# Minibinder variants against a Paenibacillus protein

The target is a Paenibacillus protein containing a putative pyridoxamine 5'-phosphate oxidase domain.

Target sequence: MMKTAIPEALMTLLSGENLKDKQREAFLLQTVNEDGWPHSAMISVGEVIAADPYTFRLMLWPNTMTTLNLMRSKKAQLVIIYEGLVYYIKLQMKHHSAVHSDVHTGERFSAHIHALKIDQAKYAEIETGVQVRLHNPDRVIDRWQAQVEILKHNPY

Starting minibinder, 65 residues: VPAISENSREVQVAAFEDWVEAYPGTESAADAQRELDRLRATTDPAEKDRLIRKLSREHGEFMFL

Backbone model:
């Protein structure tokens, strides 16, 4: 089976580096509910990294519908709109142990690409994806940095 | 369902409290505040865990954590 490589633009975007410069980015993580309906959540550069050319690692809030869906189905679609393109990334997920410390909590996952589609508007230009403005950016970025360090060095 | 450790409980509650304080005046924040008040009034560990899981299920998405 040939592995699907993470596109270079996404390797840069999801490097875990320069989090302050990427603080406005938000992505959709889509999962399937037990009843078959889609479920969508928004995640940030502090919650997902490209750990190597074929592997994403994620840290997600515990006990959400998204996290419970992932533990059950082991499937997700990550949708990233970036630099004029949309990336539809079907992921096969693997759950690892949670992080429960006096400063962090979260469920850890690794994922590889099951299928990738890159698309563009046919009669328009995509100008931007979802953009957010953090109310307390320094505090949030510090927390994201700590999460990224865990994902890079303690994958479980 | 495993019990939530006291440290994990404190981290999760603090995150919800920080959010509610930073973004008051929405219906979502008011709902979360009511659940946090119930949590603070509860001494039973199993009921605390149930309330924290409820907070996470209802408000844990989009936490940017």
């Amino acid at each position: 089976m040939m592995k699907t490589a993470i596109p270079e633009a996404l390797m840069t975007l999801l490097s875990g580096e320069n989090l302050k410069d990427k603080q406005r980015e938000a992505f959709l993580l889509q999962t399937v509910n037990e009843d078959g309906w889609p479920h969508s959540a928004m995640i940030s550069v502090g919650e997902v990294i490209a750990a190597d050319p074929y592997t994403f690692r994620l840290m997600l809030w515990p006990n959400t519908m998204t996290t419970l869906n992932l533990m059950r189905s082991k499937k997700a679609q990550l949708v990233i709109i970036y630099e004029g393109l949309v990336y539809y990334i079907k992921l096969q997920m693997k759950h690892h142990s949670a992080v429960h410390s006096d400063v962090h909590t979260g469920e850890r996952f690794s994922a590889h690409i099951h299928a990738l589609k890159i698309d563009q508007a046919k009669y328009a230009e995509i100008e931007t994806g979802v953009q957010v403005r953090l109310h307390n950016p320094d505090r949030v970025i510090d927390r994201w940095q700590a999460q990224v360090e865990i994902l890079k060095h303690n994958p479980y | 369902v495993p019990a939530i450790s006291e440290n994990s409980r404190e981290v999760q509650v603090a995150a919800f409290e920080d959010w509610v304080e930073a973004y008051p005046g929405t219906e979502s924040a008011a709902d979360a505040q009511r659940e946090l008040d119930r949590l603070r009034a509860t001494t039973d560990p199993a009921e605390k865990d149930r309330l924290i899981r409820k907070l996470s299920r209802e408000h844990g998405e989009f936490m940017f954590l």

The site centres on target Trp61, which meets the binder's first helix, third helix and C-terminal tail. The first helix also runs along target Asp102 to Thr105, the third lies against target Asn63, and the tail reaches target His39, Met42 and Glu47.

All structures and binding outcomes here are computed, and none is measured. Each round mutates the running best, initially the starting design.

## 1. Q12W and F62W

Consider Q12W with F62W. Relative to the running best, predicted affinity is sharply lowered. Binder Gln12, in the first helix, rests against target Trp61 and Thr105, while tail residue Phe62 meets target Met42. The variant cannot be placed reliably. Tryptophan may be too bulky at either position, and the pair is dropped.

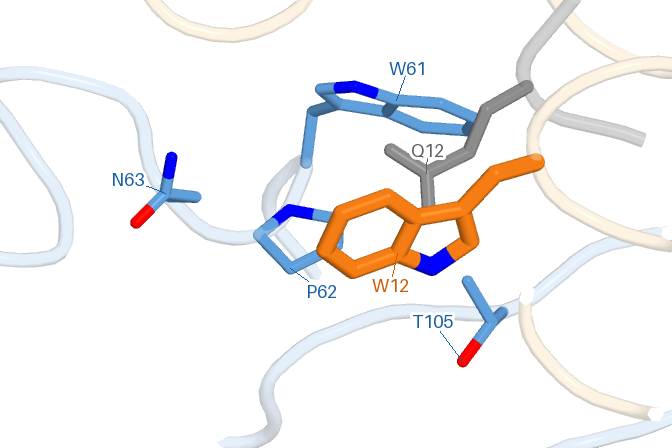
Q12W beside target Trp61, Pro62, Asn63 and Thr105, with the old side chain gray, the new one orange and target residues blue. Here and below, any dashes link polar atoms that lie close in one sampled model; the discussion ignores those that don't recur across predictions.

## 2. F62L

Predicted binding under F62L is roughly preserved. Leucine only grazes target Met42, where phenylalanine packs, and binder Asn7 gains a hydrogen bond to the target Ser101 backbone. The aromatic ring seems to contribute little, but without a clear gain Phe62 stays.

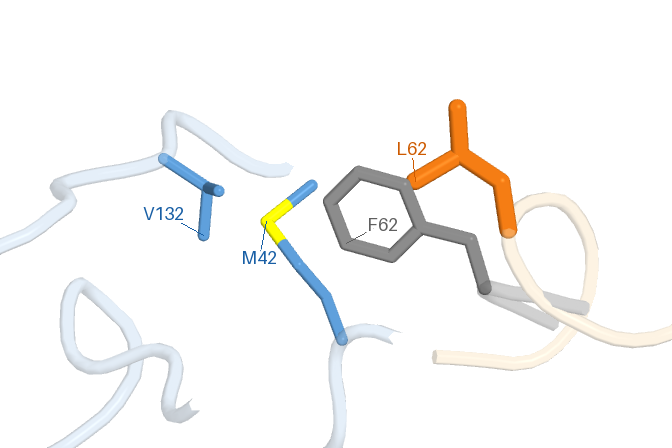
F62L near target Met42 and Val132.

## 3. E61I and L65V

E61I with L65V versus the running best: the predicted binding advantage goes to the running best. In the binder's tail, Glu61 hydrogen-bonds to target His39 and Thr66, while Leu65 touches target Trp61 and bonds through its backbone to target Glu47. Isoleucine cannot reproduce glutamate's side-chain bonds, a plausible cost, though the variant's placement is uncertain and valine may share responsibility.

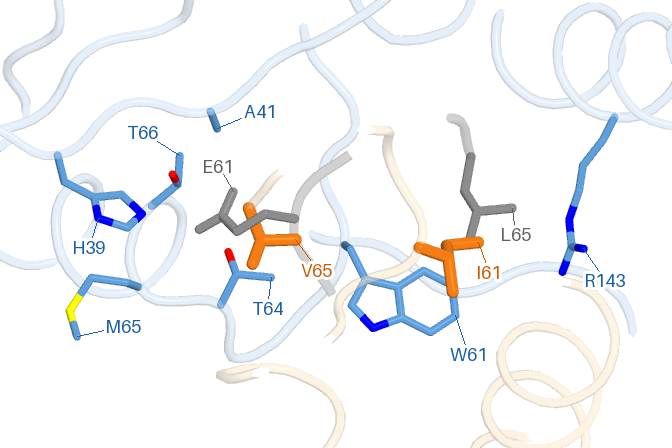
E61I and L65V, overlaid on the earlier design's pose, near target His39, Trp61, Thr66 and Arg143.

## 4. V11L and F16L

Consider V11L with F16L. Modelled affinity falls below that of the running best. In the binder's first helix, Val11 sits against target Val103, His104 and Thr105, and Phe16 against target Trp61. No dependable pose emerges for the variant. Both replacements remain hydrophobic, suggesting that shape matters at one position or both.

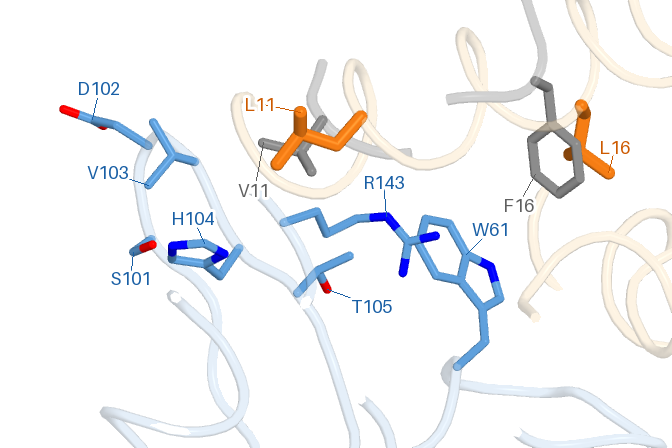
V11L and F16L with target Trp61, Val103, His104 and Thr105.

## 5. F64N

Predicted binding under F64N is improved. Binder Phe64 lies against target Ser44 and Val132, with a backbone hydrogen bond to target Trp144. Asparagine instead meets target Glu47 and Leu60 and hydrogen-bonds to the target Trp61 backbone. Binder Leu65 gains a backbone bond to target Arg143, and binder Arg57 now touches target Met65.

A small amide able to pair with exposed backbone probably seats the tail better than a large ring does. F64N is carried forward.

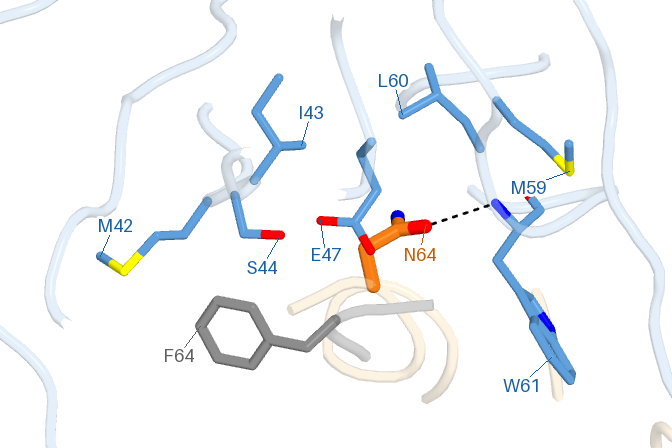
F64N among target Ser44, Glu47, Leu60 and Trp61.

## 6. Q12Y and S56I

Q12Y with S56I versus the running best: computed binding favors the running best. Binder Tyr12 keeps glutamine's contact with target Trp61 and reaches target Pro62 and His104. In the third helix, Ile56 substitutes packing for serine's hydrogen bonds to target Trp61 and the Pro62 backbone. Binder Ser8 also loses target His100. The added packing may not repay the lost polar bonds, though neither mutation is isolated.

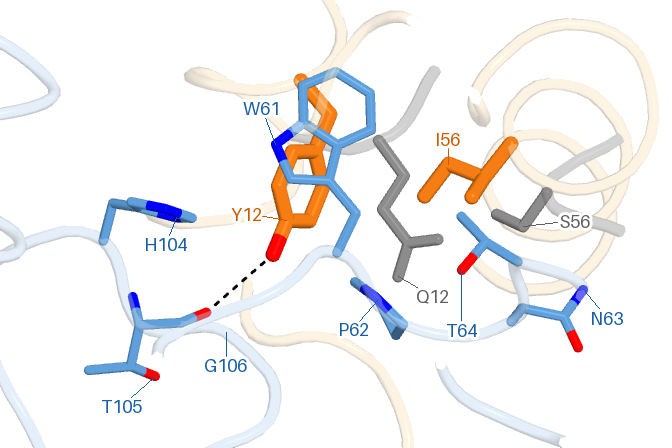
Q12Y and S56I around target Trp61, Pro62, Asn63 and Thr105.

## 7. S5H and D18E

Consider S5H with D18E. Predicted affinity is raised over the running best. In the binder's N-terminal loop, Ser5 scarcely reaches target His100, whereas histidine settles against it. In the first helix, Glu18 retains aspartate's salt bridge to target Arg139. Binder Asn7 gains contact with target Ser101, while binder Gln12 loses its packing against target Thr105. The new ring contact or the longer acid could explain the gain, and both mutations are kept.

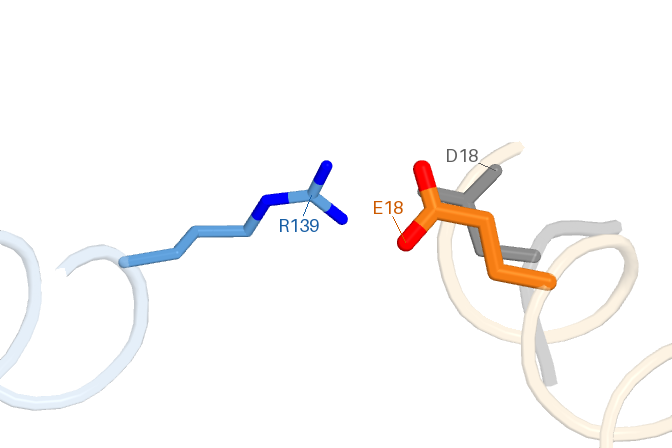
D18E beside target Arg139.

## 8. E61M and L65I

Predicted binding under E61M with L65I is severely impaired. Binder Met61 gives up glutamate's hydrogen bonds to target His39 and Thr66 and merely brushes target Met42. Binder Ile65 keeps leucine's contacts with target Met42 and Arg143 but loses Ser44 and Glu47. Binder Phe62 and Asn64 shed contacts too, suggesting that the whole tail loosens.

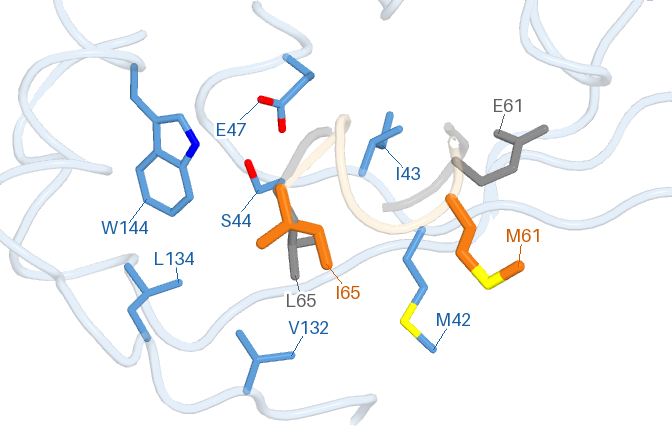
E61M and L65I with target Met42, Ser44, Glu47 and Val132.

## 9. E10R and Y23H

E10R with Y23H versus the running best: the predicted binding advantage goes to the variant. Binder Glu10, in the first helix, has no stable partner, whereas arginine forms a salt bridge with target Asp102 and hydrogen-bonds to its backbone. In a binder loop, His23 loses tyrosine's contact with target His135. Replacing a negative charge with a positive one near an aspartate is the likelier benefit, though the mutations are not tested apart. Both are carried forward.

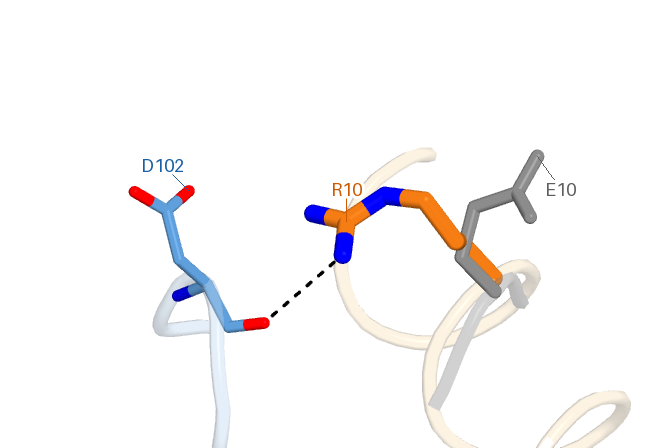
E10R beside target Asp102.

## 10. N7S and Q12Y

Consider N7S with Q12Y, both in the first helix. Expected affinity is lowered relative to the running best. Binder Ser7 bonds to the backbone of target Ser101, where asparagine bonds to that of His100. Binder Tyr12 exchanges target Thr105 for Pro62 and Asn63. Binder Arg10 loses target Asp102 and binder Phe16 loses target Trp61, so the helix may be shifting unfavorably.

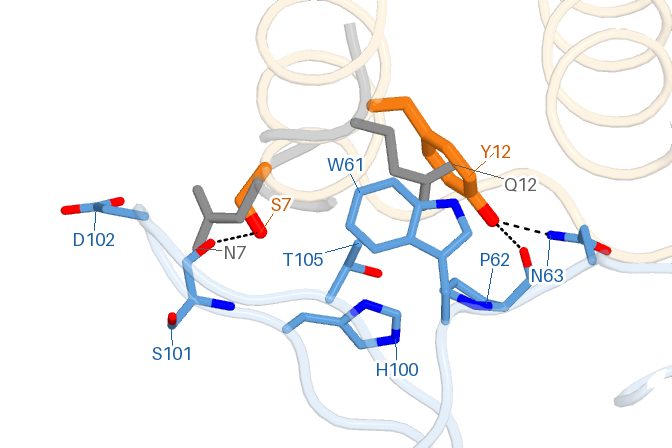
N7S and Q12Y near target Trp61, Asn63, His100, Ser101 and Thr105.

## 11. Q12Y and E61T

Modelled binding under Q12Y with E61T is greatly impaired. Binder Gln12 hydrogen-bonds to target Thr105, and binder Glu61 to target His39 and Thr66. The variant has no trustworthy pose for comparison. Threonine may be too short to replace glutamate, and it lacks the charge, but Tyr12 also appears only in variants that fare worse.

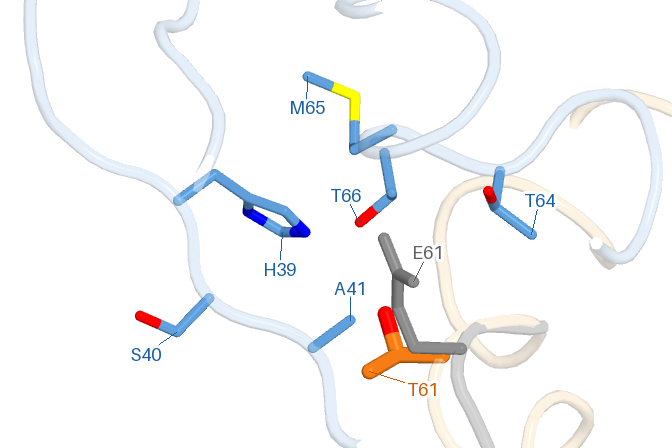
E61T near target His39, Thr64 and Thr66.

## 12. S8H and N64V

S8H with N64V versus the running best: a large predicted binding advantage to the running best. In the first helix, His8 keeps serine's hydrogen bond to target His100 but loses the one to Thr105, and binder His5 and Asn7 lose their neighboring contacts. Binder Val64 touches target Trp61 but lacks asparagine's bond to its backbone. Crowding near the helix and a lost tail anchor are both plausible causes.

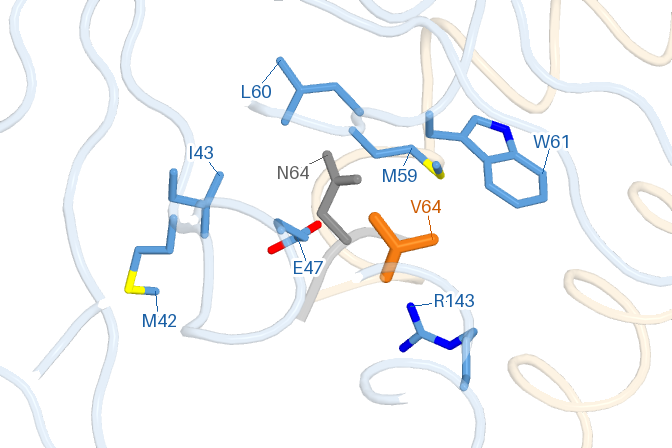
N64V among target Glu47, Leu60, Trp61 and Arg143.

## 13. E61D

Consider E61D. Relative to the running best, predicted affinity is lowered. Aspartate still hydrogen-bonds to target His39 and Thr66, but loses the Thr66 backbone and the packing against His39 and Thr64, touching Ala41 instead. Binder Gln12, Ser56 and Phe62 also lose contacts. With charge unchanged, this single mutation suggests that glutamate's extra reach matters.

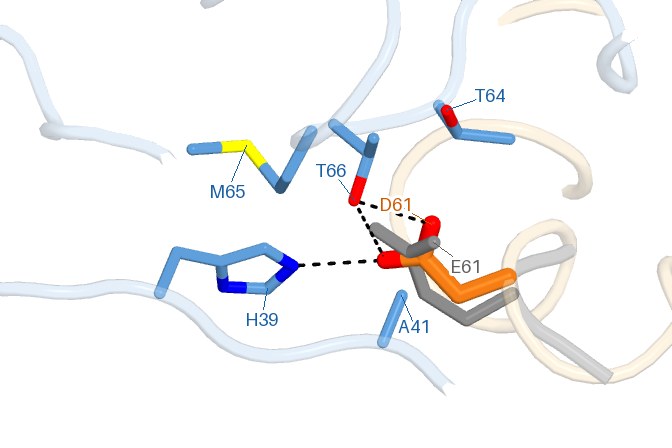
E61D beside target His39, Ala41, Thr64 and Thr66.

## 14. S8R and L65F

Computed binding under S8R with L65F is strongly impaired. Binder Arg8 leans on target His100 without serine's hydrogen bonds, and binder His5 and Asn7 again lose contacts. Binder Phe65 extends its packing to target Ala26, Ile43 and Leu134, but forfeits leucine's backbone bonds to target Glu47 and Arg143. The resemblance to round 12 suggests limited room at binder position 8, although either mutation could be costly.

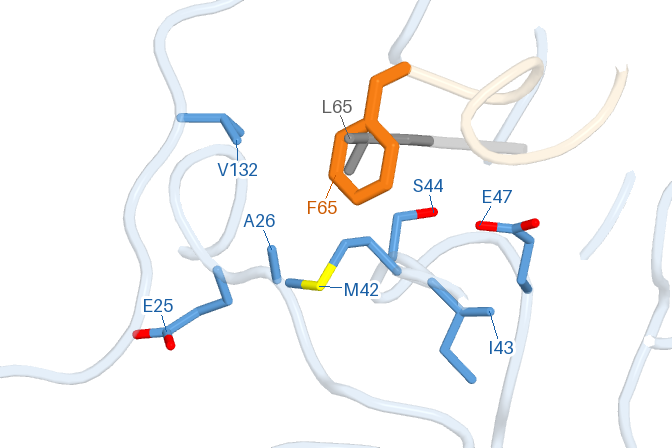
L65F among target Ala26, Met42, Ser44, Glu47 and Val132.

## 15. H5P

H5P versus the running best: predicted binding is about tied. Proline rests against target His100 as histidine does. Binder Val11 gains contact with target Asp102, while binder Asn7 and Arg10 lose bonds to the target backbone. Simple packing may be enough at this loop position. His5 stays.

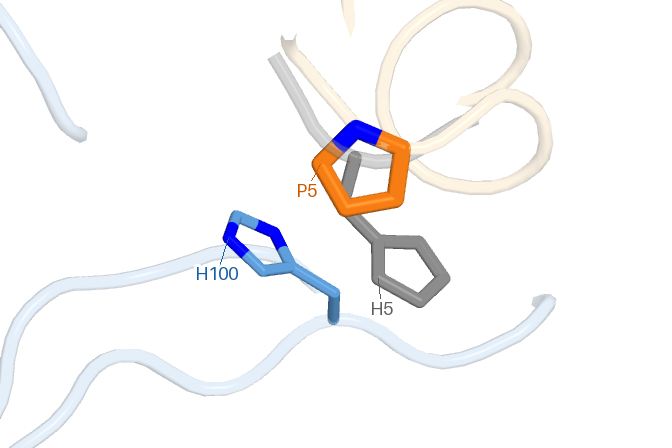
H5P beside target His100.

## 16. E61F and F62L

Consider E61F with F62L. Predicted affinity drops far below that of the running best. Neither new residue holds a lasting contact, so the bonds to target His39 and Thr66 and position 62's packing against target Met42 disappear. Binder Leu65 also loses target Ser44 and Glu47. Since F62L alone is tolerated in the starting design, replacing Glu61 is the probable cause.

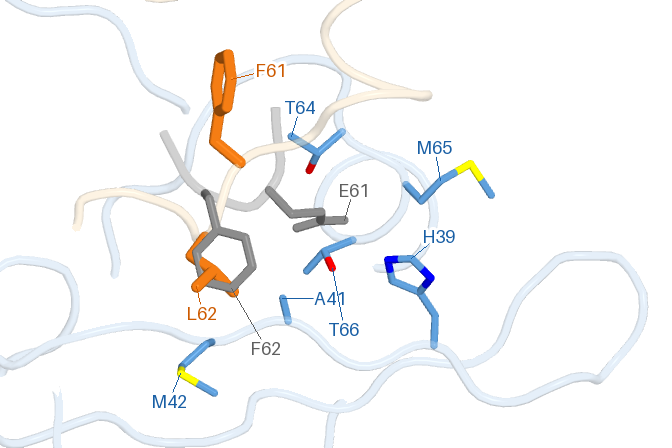
E61F and F62L near target His39, Met42 and Thr66.

## The best design and what the predictions favor

The overall best is the round 9 variant, carrying S5H, E10R, D18E, Y23H and F64N. It is predicted to bind far better than the start, and its interface is modelled with confidence.

Final sequence: VPAIHENSRRVQVAAFEEWVEAHPGTESAADAQRELDRLRATTDPAEKDRLIRKLSREHGEFMNL

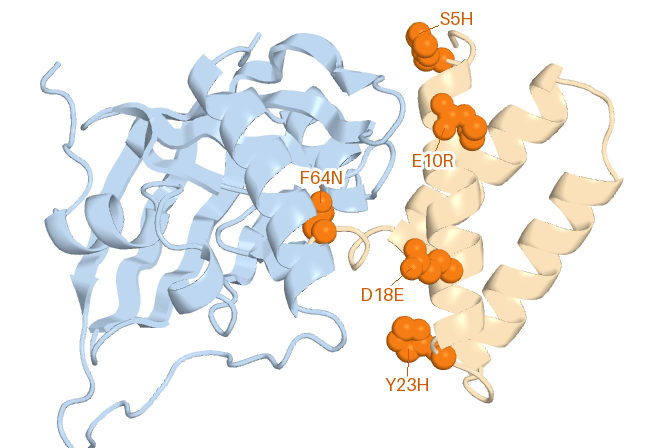
The whole final complex, with the target pale blue, the binder pale orange and side chains that differ from the start as orange spheres.

In the binder's tail, the predictions favor glutamate at 61, reaching target His39 and Thr66, and asparagine at 64, bonding to the target Trp61 backbone. Single mutations support both. Leucine at 65 appears to suit target Met42 and Val132, on paired evidence only, while position 62 accepts phenylalanine or leucine.

In the helices, where all evidence comes from paired mutations, the favored binder has small hydrogen-bonding serines at 8 and 56, amides at 7 and 12, and hydrophobic Val11 and Phe16. Its Arg10 and Glu18 complement the charges of target Asp102 and Arg139.

The predictions argue against shortening binder Glu61 or removing its charge, and against placing bulkier or nonpolar side chains at binder positions 8, 12, 56 and 64, where extra packing seems a poor exchange for well-placed hydrogen bonds.